# Fitting a Helical Minibinder to a PTS IIB Subunit: Worked Trials

The target is the PTS sugar transporter subunit IIB from Aerococcus christensenii, a member of a protein family that relays phosphate during bacterial sugar uptake.

Target sequence: MIHIILACAAGMSTSMLVTQMQKAAKTQEEEVSIRAISTSEIDHVVATEKVDLILLGPQVKYQEKTIKERVQSQGVPVAVIAMSDYGRMDGKAVLKAALQMIKG

The binder is an 80-residue helical minibinder.

Starting design: SKSIEELLEEVVKEAAESQPGEKRREARVIAILFKMEILALLKKGKKEEAKKEIKQQGKMFPNEKLDKILRKLMKEVEEQ

A model of the two together, with the target as the first chain:
Amino acid sequence: MIHIILACAAGMSTSMLVTQMQKAAKTQEEEVSIRAISTSEIDHVVATEKVDLILLGPQVKYQEKTIKERVQSQGVPVAVIAMSDYGRMDGKAVLKAALQMIKG
Amino acid sequence: SKSIEELLEEVVKEAAESQPGEKRREARVIAILFKMEILALLKKGKKEEAKKEIKQQGKMFPNEKLDKILRKLMKEVEEQ
Repeated sequence: MIHIILACAAGMSTSMLVTQMQKAAKTQEEEVSIRAISTSEIDHVVATEKVDLILLGPQVKYQEKTIKERVQSQGVPVAVIAMSDYGRMDGKAVLKAALQMIKG
Repeated sequence: SKSIEELLEEVVKEAAESQPGEKRREARVIAILFKMEILALLKKGKKEEAKKEIKQQGKMFPNEKLDKILRKLMKEVEEQ
């Protein structure tokens, strides 16, 4: 099972996108675990849970470099959600890109 | 003076109105998500995080009318 974490400042905006990604995953019969958290929770989550990918909301893009450095030892890739996918709430597009990053 | 919620609604309206055609809906959604984040942060007492999100919104969407609204919002958040 693939484990994807979405993160933003409070965990609220990316939780909306998680719902859309979960709908797409069910329709495509993908076995994924997708969760939204606050960026302040990232260190704890990667230390205690299996994480295959972290996706950052575009509003917290300025934290990308620091977050990559902090999770580098666990080998967890970090990417930023495209602003257009975020503004469209395009869960299908985000899921496709996430699976490509994990599988490709 | 206007409440934080009223100022956040003004952010949503101005963000949408500042974009042409097809981008208007996307800009509105992005601003609604910003509003949700600000309200959630403030409910949790995370005032400094909310201030950082307000600053980031202004940087991502340079607009004179929006900037005036965001400055008022910042002032109201500071007074929480």

The site poses a mixed chemical problem. The target's loop from Ala9 to Ser13 offers small side chains and exposed backbone. Nearby lie the rings of Tyr62 and Tyr86, the greasy Met83, the polar Gln59 and the positive charge of Arg88. One binder surface must satisfy them all. Helix 2 and helix 3 of the binder do most of this work.

Structures and outcomes alike are computed, presumably reasonable guesses from a prediction model, and nothing here is measured. Each trial modifies the template, meaning the best design so far.

## Leu41→Val

**Problem.** Leu41 lies on helix 2 of the binder. State how the Leu41→Val replacement alters the interaction with the target.

**Solution.** The interaction is predicted to be greatly diminished, and the template stays as it was. Leu41 rests against the target's Ala9 and Ala10, while Val41 only grazes Ala9. The likely reason is size: valine is shorter and fills less of the space beside these small residues.

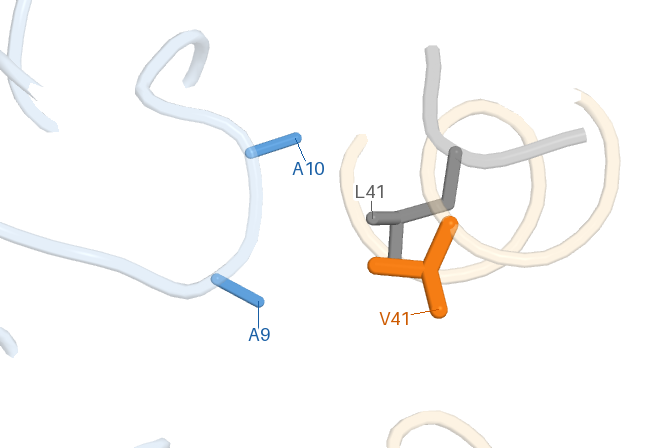
Close-up of Leu41→Val, with the old side chain gray, the new one orange, and the target's Ala9 and Ala10 blue. The close-ups each come from a single predicted structure, whose polar contacts are dashed; a bond that most other predictions lack is treated as absent in the text.

## Glu26→Asp

**Problem.** Glu26 is also on helix 2. If Glu26→Asp were made, would binding to the target suffer?

**Solution.** Yes, binding is predicted to suffer, and the template is kept. Glu26 touches the target's Gly87 and Arg88 and forms a salt bridge with Arg88. Asp26 keeps only the Gly87 contact. The charge is unchanged, so the shorter side chain probably costs the salt bridge.

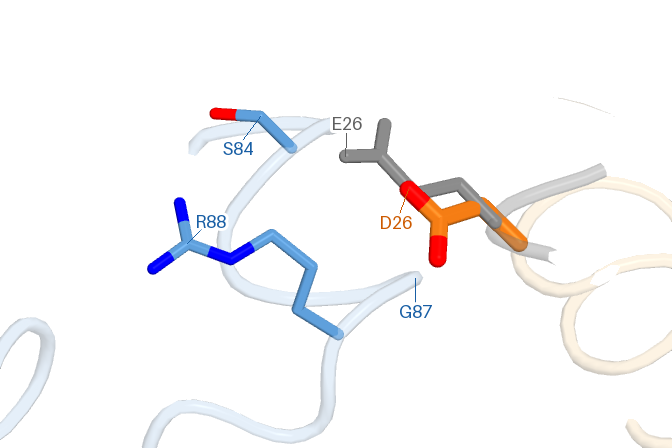
Close-up of Glu26→Asp with the target's Ser84, Gly87 and Arg88.

## Glu26→Arg

**Problem.** Should we expect Glu26→Arg to leave binding intact, or change it?

**Solution.** Change it, much for the worse, by the model's prediction; the template stands. The binder shifts to a different pose, where Arg26 pairs with the target's Asp52, hydrogen-bonds to the backbone of Val51 and touches Pro77. A positive charge facing Arg88 would be repelled, which may be why the original pose is lost.

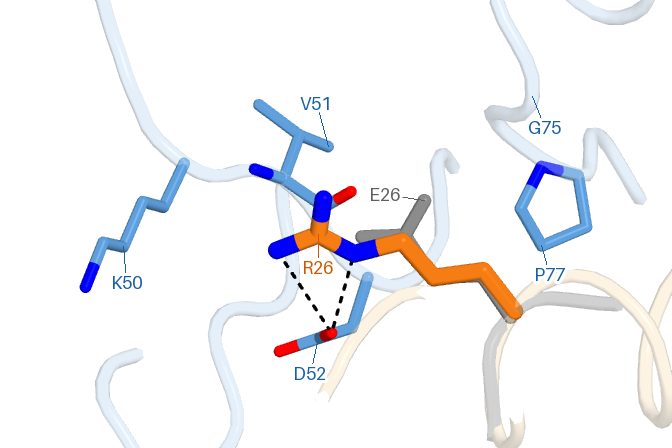
Close-up of Glu26→Arg, the old binder laid onto the new pose, with the target's Lys50, Val51, Asp52, Gly75 and Pro77.

## Glu37→Asp, Glu53→Asn, Gln56→Asn, Gln57→Leu

**Problem.** Residue 37 is on helix 2, the other three on helix 3. State how these four replacements together alter the interaction.

**Solution.** It is predicted to be greatly diminished, so the template is unchanged. Glu37 hydrogen-bonds to the target's backbone at Ala9, Ala10, Met12 and Ser13; Asp37 bonds instead to the side chains of Ser13 and Gln59. Asn53 makes only slight contacts. Asn56 gains hydrogen bonds to the backbone of Pro58 and Gln59, but Leu57 loses the one Gln57 made to Gln59. The shorter acid at 37 may matter, though the group hides each share.

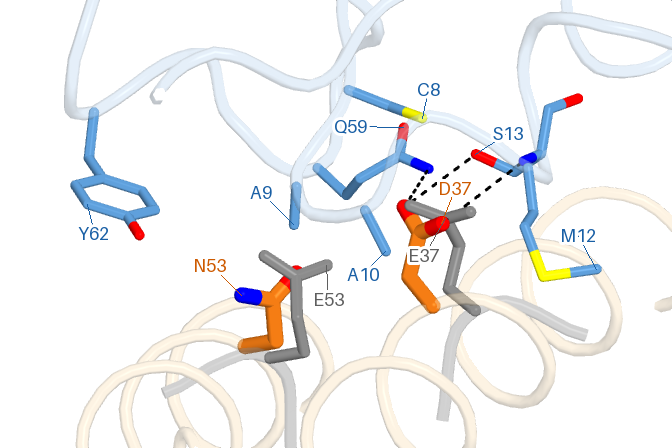
Close-up of Glu37→Asp and Glu53→Asn with the target's Cys8, Ala9, Ala10, Met12, Ser13, Gln59 and Tyr62.

## Glu26→Lys, Glu37→Leu, Lys52→Met, Glu53→Met

**Problem.** Two replacements fall on helix 2 and two on helix 3. If all were made, would binding suffer?

**Solution.** Yes, severely, according to the prediction, and the template remains. The model settles on no reliable pose, so there are no new contacts to read. In the template, Glu26 pairs with Arg88 and Glu37 bonds to the target's loop backbone. Removing both acids is a plausible cause, but the trial cannot separate the four.

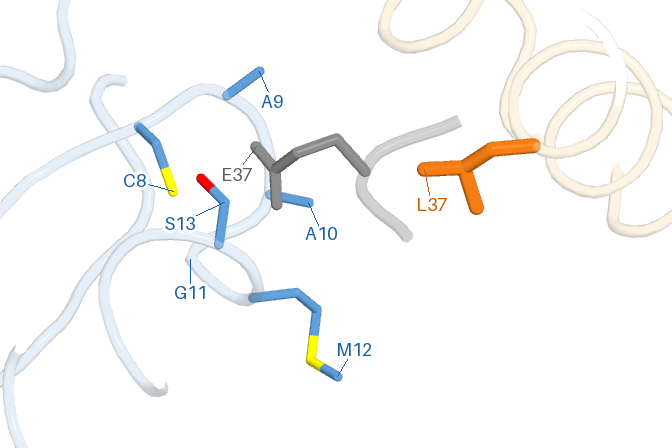
Close-up of Glu37→Leu, the variant laid onto the earlier design's pose, with the target's Cys8, Ala9, Ala10, Gly11, Met12 and Ser13.

## Glu26→Thr

**Problem.** Should we expect Glu26→Thr to leave binding intact, or change it?

**Solution.** Change it, much for the worse, as modelled; the template holds. No trustworthy pose emerges. Threonine is short and uncharged, so it presumably cannot replace the salt bridge from Glu26 to the target's Arg88.

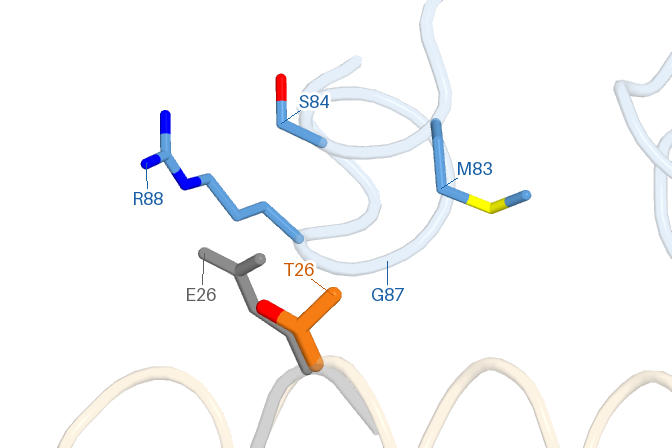
Close-up of Glu26→Thr, the variant laid onto the earlier design's pose, with the target's Met83, Ser84, Gly87 and Arg88.

## Met60→Gln

**Problem.** Met60 sits on helix 3. State how Met60→Gln alters the interaction.

**Solution.** The interaction is predicted to be greatly diminished, and the template is retained. Met60 lies against the target's Pro58, Gln59 and Met83; with Gln60 the model finds no dependable pose. Glutamine is similar in length but polar, so it probably suits the greasy Pro58 and Met83 less well.

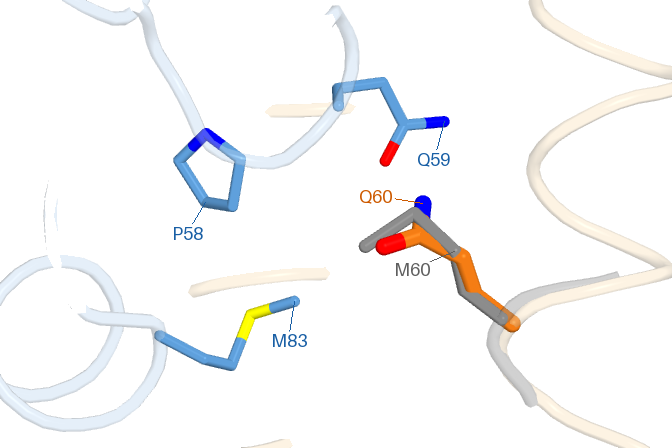
Close-up of Met60→Gln, the variant laid onto the earlier design's pose, with the target's Pro58, Gln59 and Met83.

## Leu33→Ile

**Problem.** Leu33 is on helix 2. If Leu33→Ile were made, would binding suffer?

**Solution.** Yes, badly, in the model's estimate, and the template does not change. Leu33 contacts the target's Ser13 and Tyr86, but the variant has no reliable pose to compare. Isoleucine is just as greasy and differs only in branching, so the contacts do not really explain so large a loss.

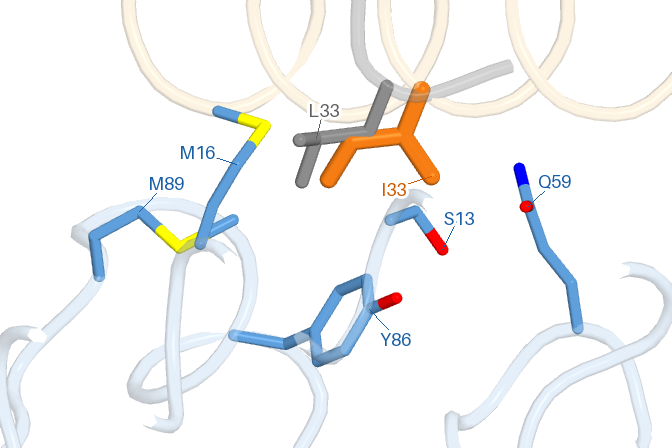
Close-up of Leu33→Ile with the target's Ser13, Met16, Gln59, Tyr86 and Met89.

## Glu37→Val

**Problem.** Should we expect Glu37→Val, made alone, to leave binding intact, or change it?

**Solution.** Change it, much for the worse, by prediction; the template stays. Glu37 touches the target's Cys8, Ala10 and Ser13 and hydrogen-bonds to the loop backbone. Valine's side chain cannot form hydrogen bonds, which probably explains why no firm pose survives.

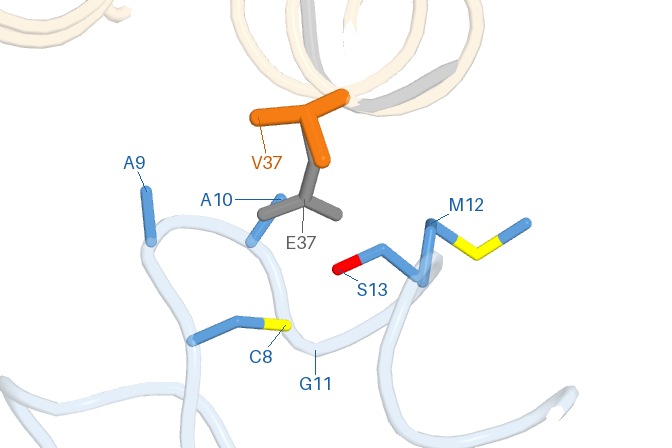
Close-up of Glu37→Val, the variant laid onto the earlier design's pose, with the target's Cys8, Ala9, Ala10, Gly11, Met12 and Ser13.

## Val29→Ile, Glu37→Asp, Glu53→Asp, Gln56→Thr

**Problem.** Residues 29 and 37 are on helix 2, 53 and 56 on helix 3. State how the four replacements alter the interaction.

**Solution.** It is expected to be greatly diminished, and the template is untouched. In the template, Val29 meets the target's Gly87 and Met89, Glu53 meets Ala9, and Gln56 meets Gln59 and Tyr62. The variant yields no settled pose, so neither its contacts nor the separate effects can be judged.

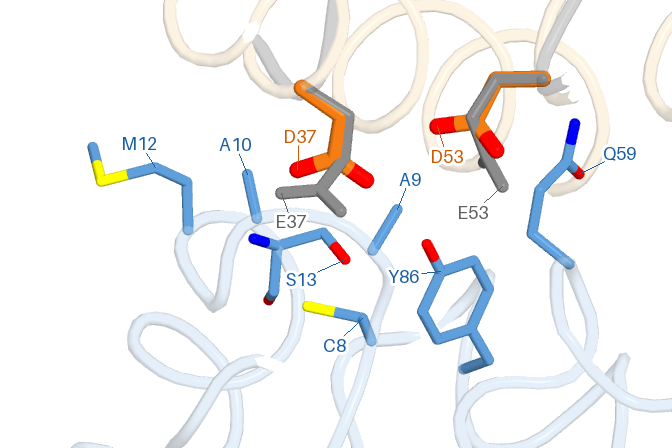
Close-up of Glu37→Asp and Glu53→Asp, the variant laid onto the earlier design's pose, with the target's Cys8, Ala9, Ala10, Met12, Ser13, Gln59 and Tyr86.

## Glu26→Gln

**Problem.** Glutamine nearly matches glutamate in size but carries no charge. If Glu26→Gln were made, would binding suffer?

**Solution.** Yes, heavily, the model predicts, and the template is kept. Again no dependable pose appears. With size almost constant, the missing negative charge opposite the target's Arg88 is the likeliest reason.

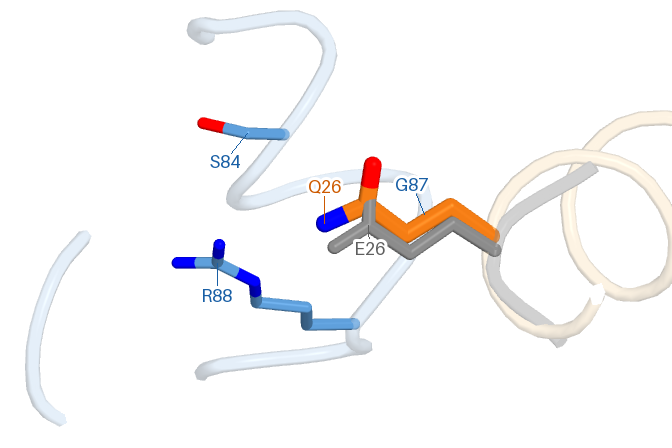
Close-up of Glu26→Gln, the variant laid onto the earlier design's pose, with the target's Ser84, Gly87 and Arg88.

## Lys52→Ala

**Problem.** Lys52 is on helix 3. Should we expect Lys52→Ala to leave binding intact, or change it?

**Solution.** Change it, for the better, by prediction; this variant becomes the template. Lys52 only brushes the target's Tyr62, whereas Ala52 sits firmly against it. A small, uncharged side chain probably lets the helix settle nearer the ring. Elsewhere, Glu53 gains contact with Gln59, Gln56 hydrogen-bonds to the backbone of Pro58, and the binder's backbone at Ile30 hydrogen-bonds to Gln59.

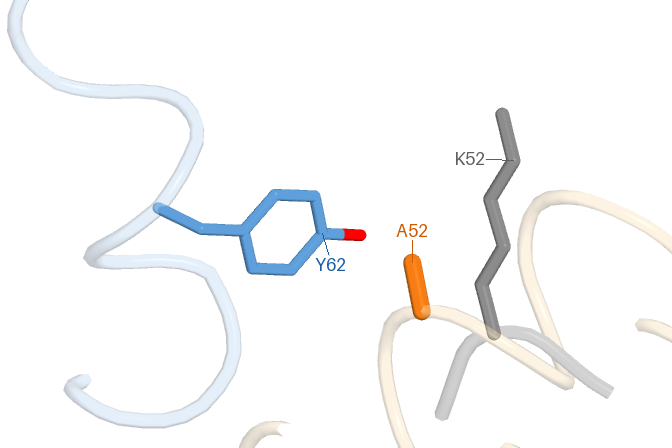
Close-up of Lys52→Ala with the target's Tyr62.

## Leu33→Glu, Phe34→Gly, Glu37→Leu, Glu53→His

**Problem.** Three replacements are on helix 2 and one on helix 3. State how they alter the interaction.

**Solution.** The interaction is predicted to be diminished, so the Lys52→Ala template stays. Glu33 hydrogen-bonds to the target's Tyr86 but loses Ser13 and Met89. Leu37 touches Ala9 and Met12 without the loop hydrogen bonds of Glu37, a probable cost. His53 still bonds to Tyr62, Gly34 changes little, and Leu41 loses its contacts with Ala9 and Ala10. No single replacement can be blamed.

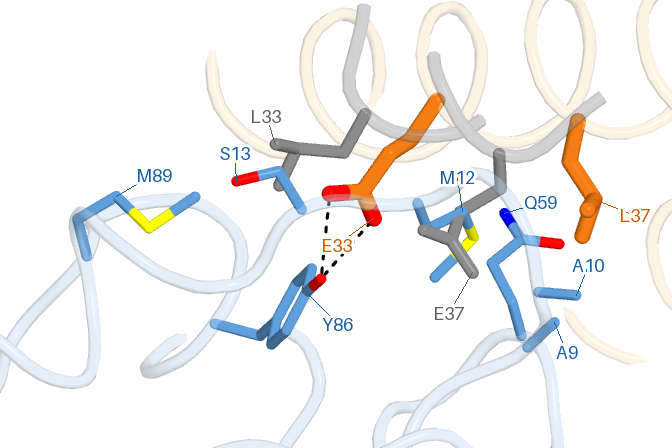
Close-up of Glu37→Leu and Leu33→Glu with the target's Ala9, Ala10, Met12, Ser13, Gln59, Tyr86 and Met89.

## Glu53→Met

**Problem.** If Glu53→Met were made alone on helix 3, would binding suffer?

**Solution.** No, binding is predicted to improve, and the variant becomes the template. Glu53 touches the target's Ala9 and Gln59 and hydrogen-bonds to Tyr62. Met53 gives up that bond but lies against all three residues. Its greasy side chain probably suits Ala9 and the Tyr62 ring better than a charge does.

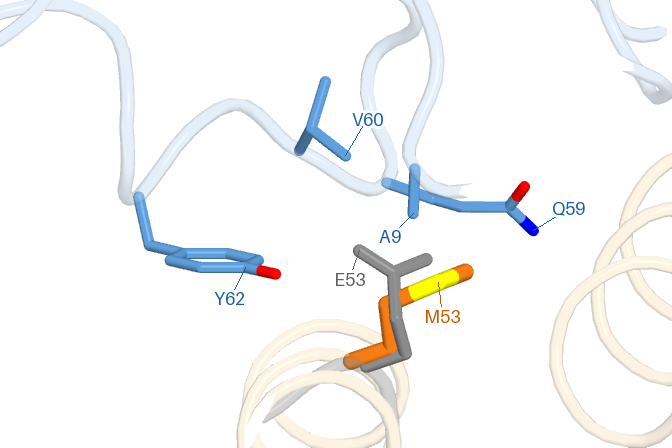
Close-up of Glu53→Met with the target's Ala9, Gln59, Val60 and Tyr62.

## Leu33→Gly, Gln56→Tyr, Gln57→Leu, Lys59→Glu

**Problem.** Residue 33 is on helix 2, the others on helix 3. Should we expect the four replacements to leave binding intact, or change it?

**Solution.** Change it, for the better, as computed; all four are carried into the template. Tyr56 adds the target's Lys61 to the contacts with Gln59 and Tyr62, perhaps because its ring is broader. Gly33 keeps only faint contacts, Leu57 loses the hydrogen bond to Gln59, and residue 59 touches nothing steadily before or after. Phe34 gains Gln59 and Val29 gains Tyr86, while Met60 loses Gln59. The gain belongs to the group.

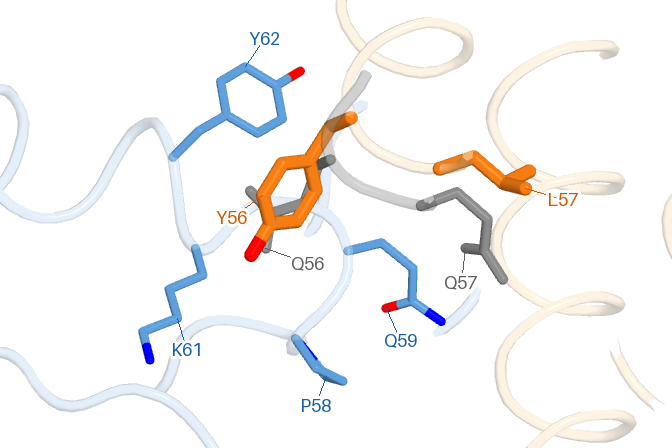
Close-up of Gln56→Tyr and Gln57→Leu with the target's Pro58, Gln59, Lys61 and Tyr62.

## Val29→Thr

**Problem.** Val29 is on helix 2. State how Val29→Thr alters the interaction.

**Solution.** It is predicted to leave the interaction essentially unaltered, so the template is kept. Both side chains touch the target's Tyr86, Gly87 and Met89, and Thr29 adds a hydrogen bond to the backbone of Gly87. The two are nearly the same size, and the added bond may merely offset the cost of burying a polar group.

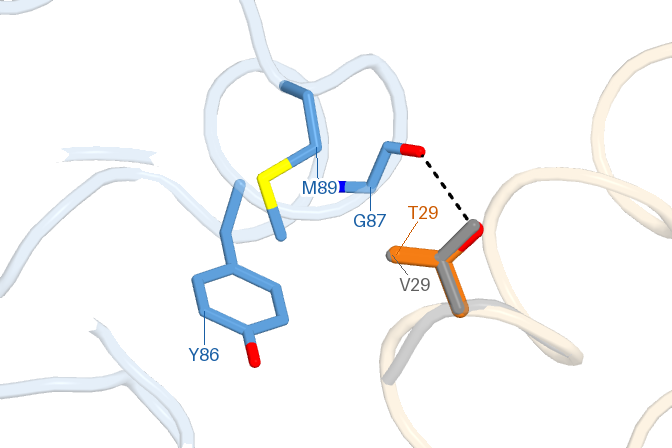
Close-up of Val29→Thr with the target's Tyr86, Gly87 and Met89.

## Glu22→Leu, Arg25→Glu, Glu37→Asp, Tyr56→Phe

**Problem.** The first three replacements are on helix 2, the last on helix 3. If all were made, would binding suffer?

**Solution.** No, it is predicted to hold about steady, and the template remains. Leu22 gains the target's Met83 and Ser84, and Glu25 still only skims Gly87. Asp37 keeps most of the loop hydrogen bonds, losing the one to Ala10's backbone, probably because it retains the acid group. Phe56 keeps every contact of Tyr56. Small gains and losses may cancel within the group.

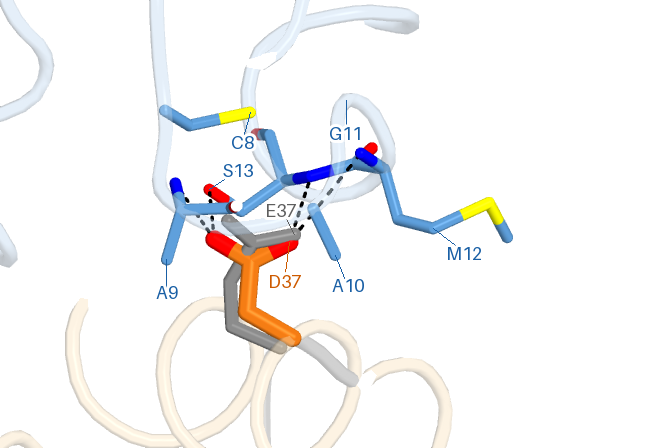
Close-up of Glu37→Asp with the target's Cys8, Ala9, Ala10, Gly11, Met12 and Ser13.

## The Resulting Design

The best design overall carries Lys52→Ala, Glu53→Met, Leu33→Gly, Gln56→Tyr, Gln57→Leu and Lys59→Glu. It is predicted to bind far better than the starting design, though whether it binds at all is unknown.

Final design: SKSIEELLEEVVKEAAESQPGEKRREARVIAIGFKMEILALLKKGKKEEAKAMIKYLGEMFPNEKLDKILRKLMKEVEEQ

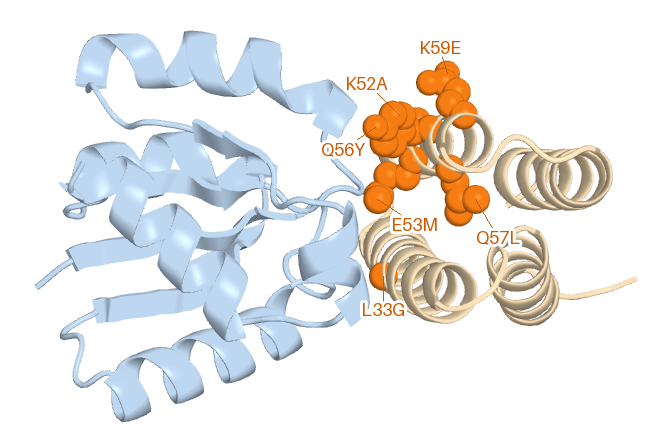
The whole final complex, target pale blue and binder pale orange, with the side chains that differ from the start as orange spheres.

## What This Target Wants from a Binder

The predictions favor an acid of full length at position 26, facing the target's Arg88: Asp, Arg, Thr and Gln all fare worse there on their own. Position 37 also favors an acid, to hydrogen-bond with the loop from Ala9 to Ser13. Val alone fails badly; Asp appears in two groups that fail and one that holds steady, so it remains an open option.

Greasy side chains are favored at 41, where Leu reaches Ala9 and Ala10 better than Val, and at 60, where Met suits Met83 better than Gln. Around Tyr62, the predictions favor a small Ala at 52 and Met at 53. An aromatic at 56 looks promising but was tested only within groups. Position 29 accepts Val or Thr equally.

Position 33 stays puzzling: Ile alone is harmful, yet Gly sits within an improved group. Above all, the predictions advise against placing a positive or neutral side chain opposite Arg88, or giving up the acid that holds the loop.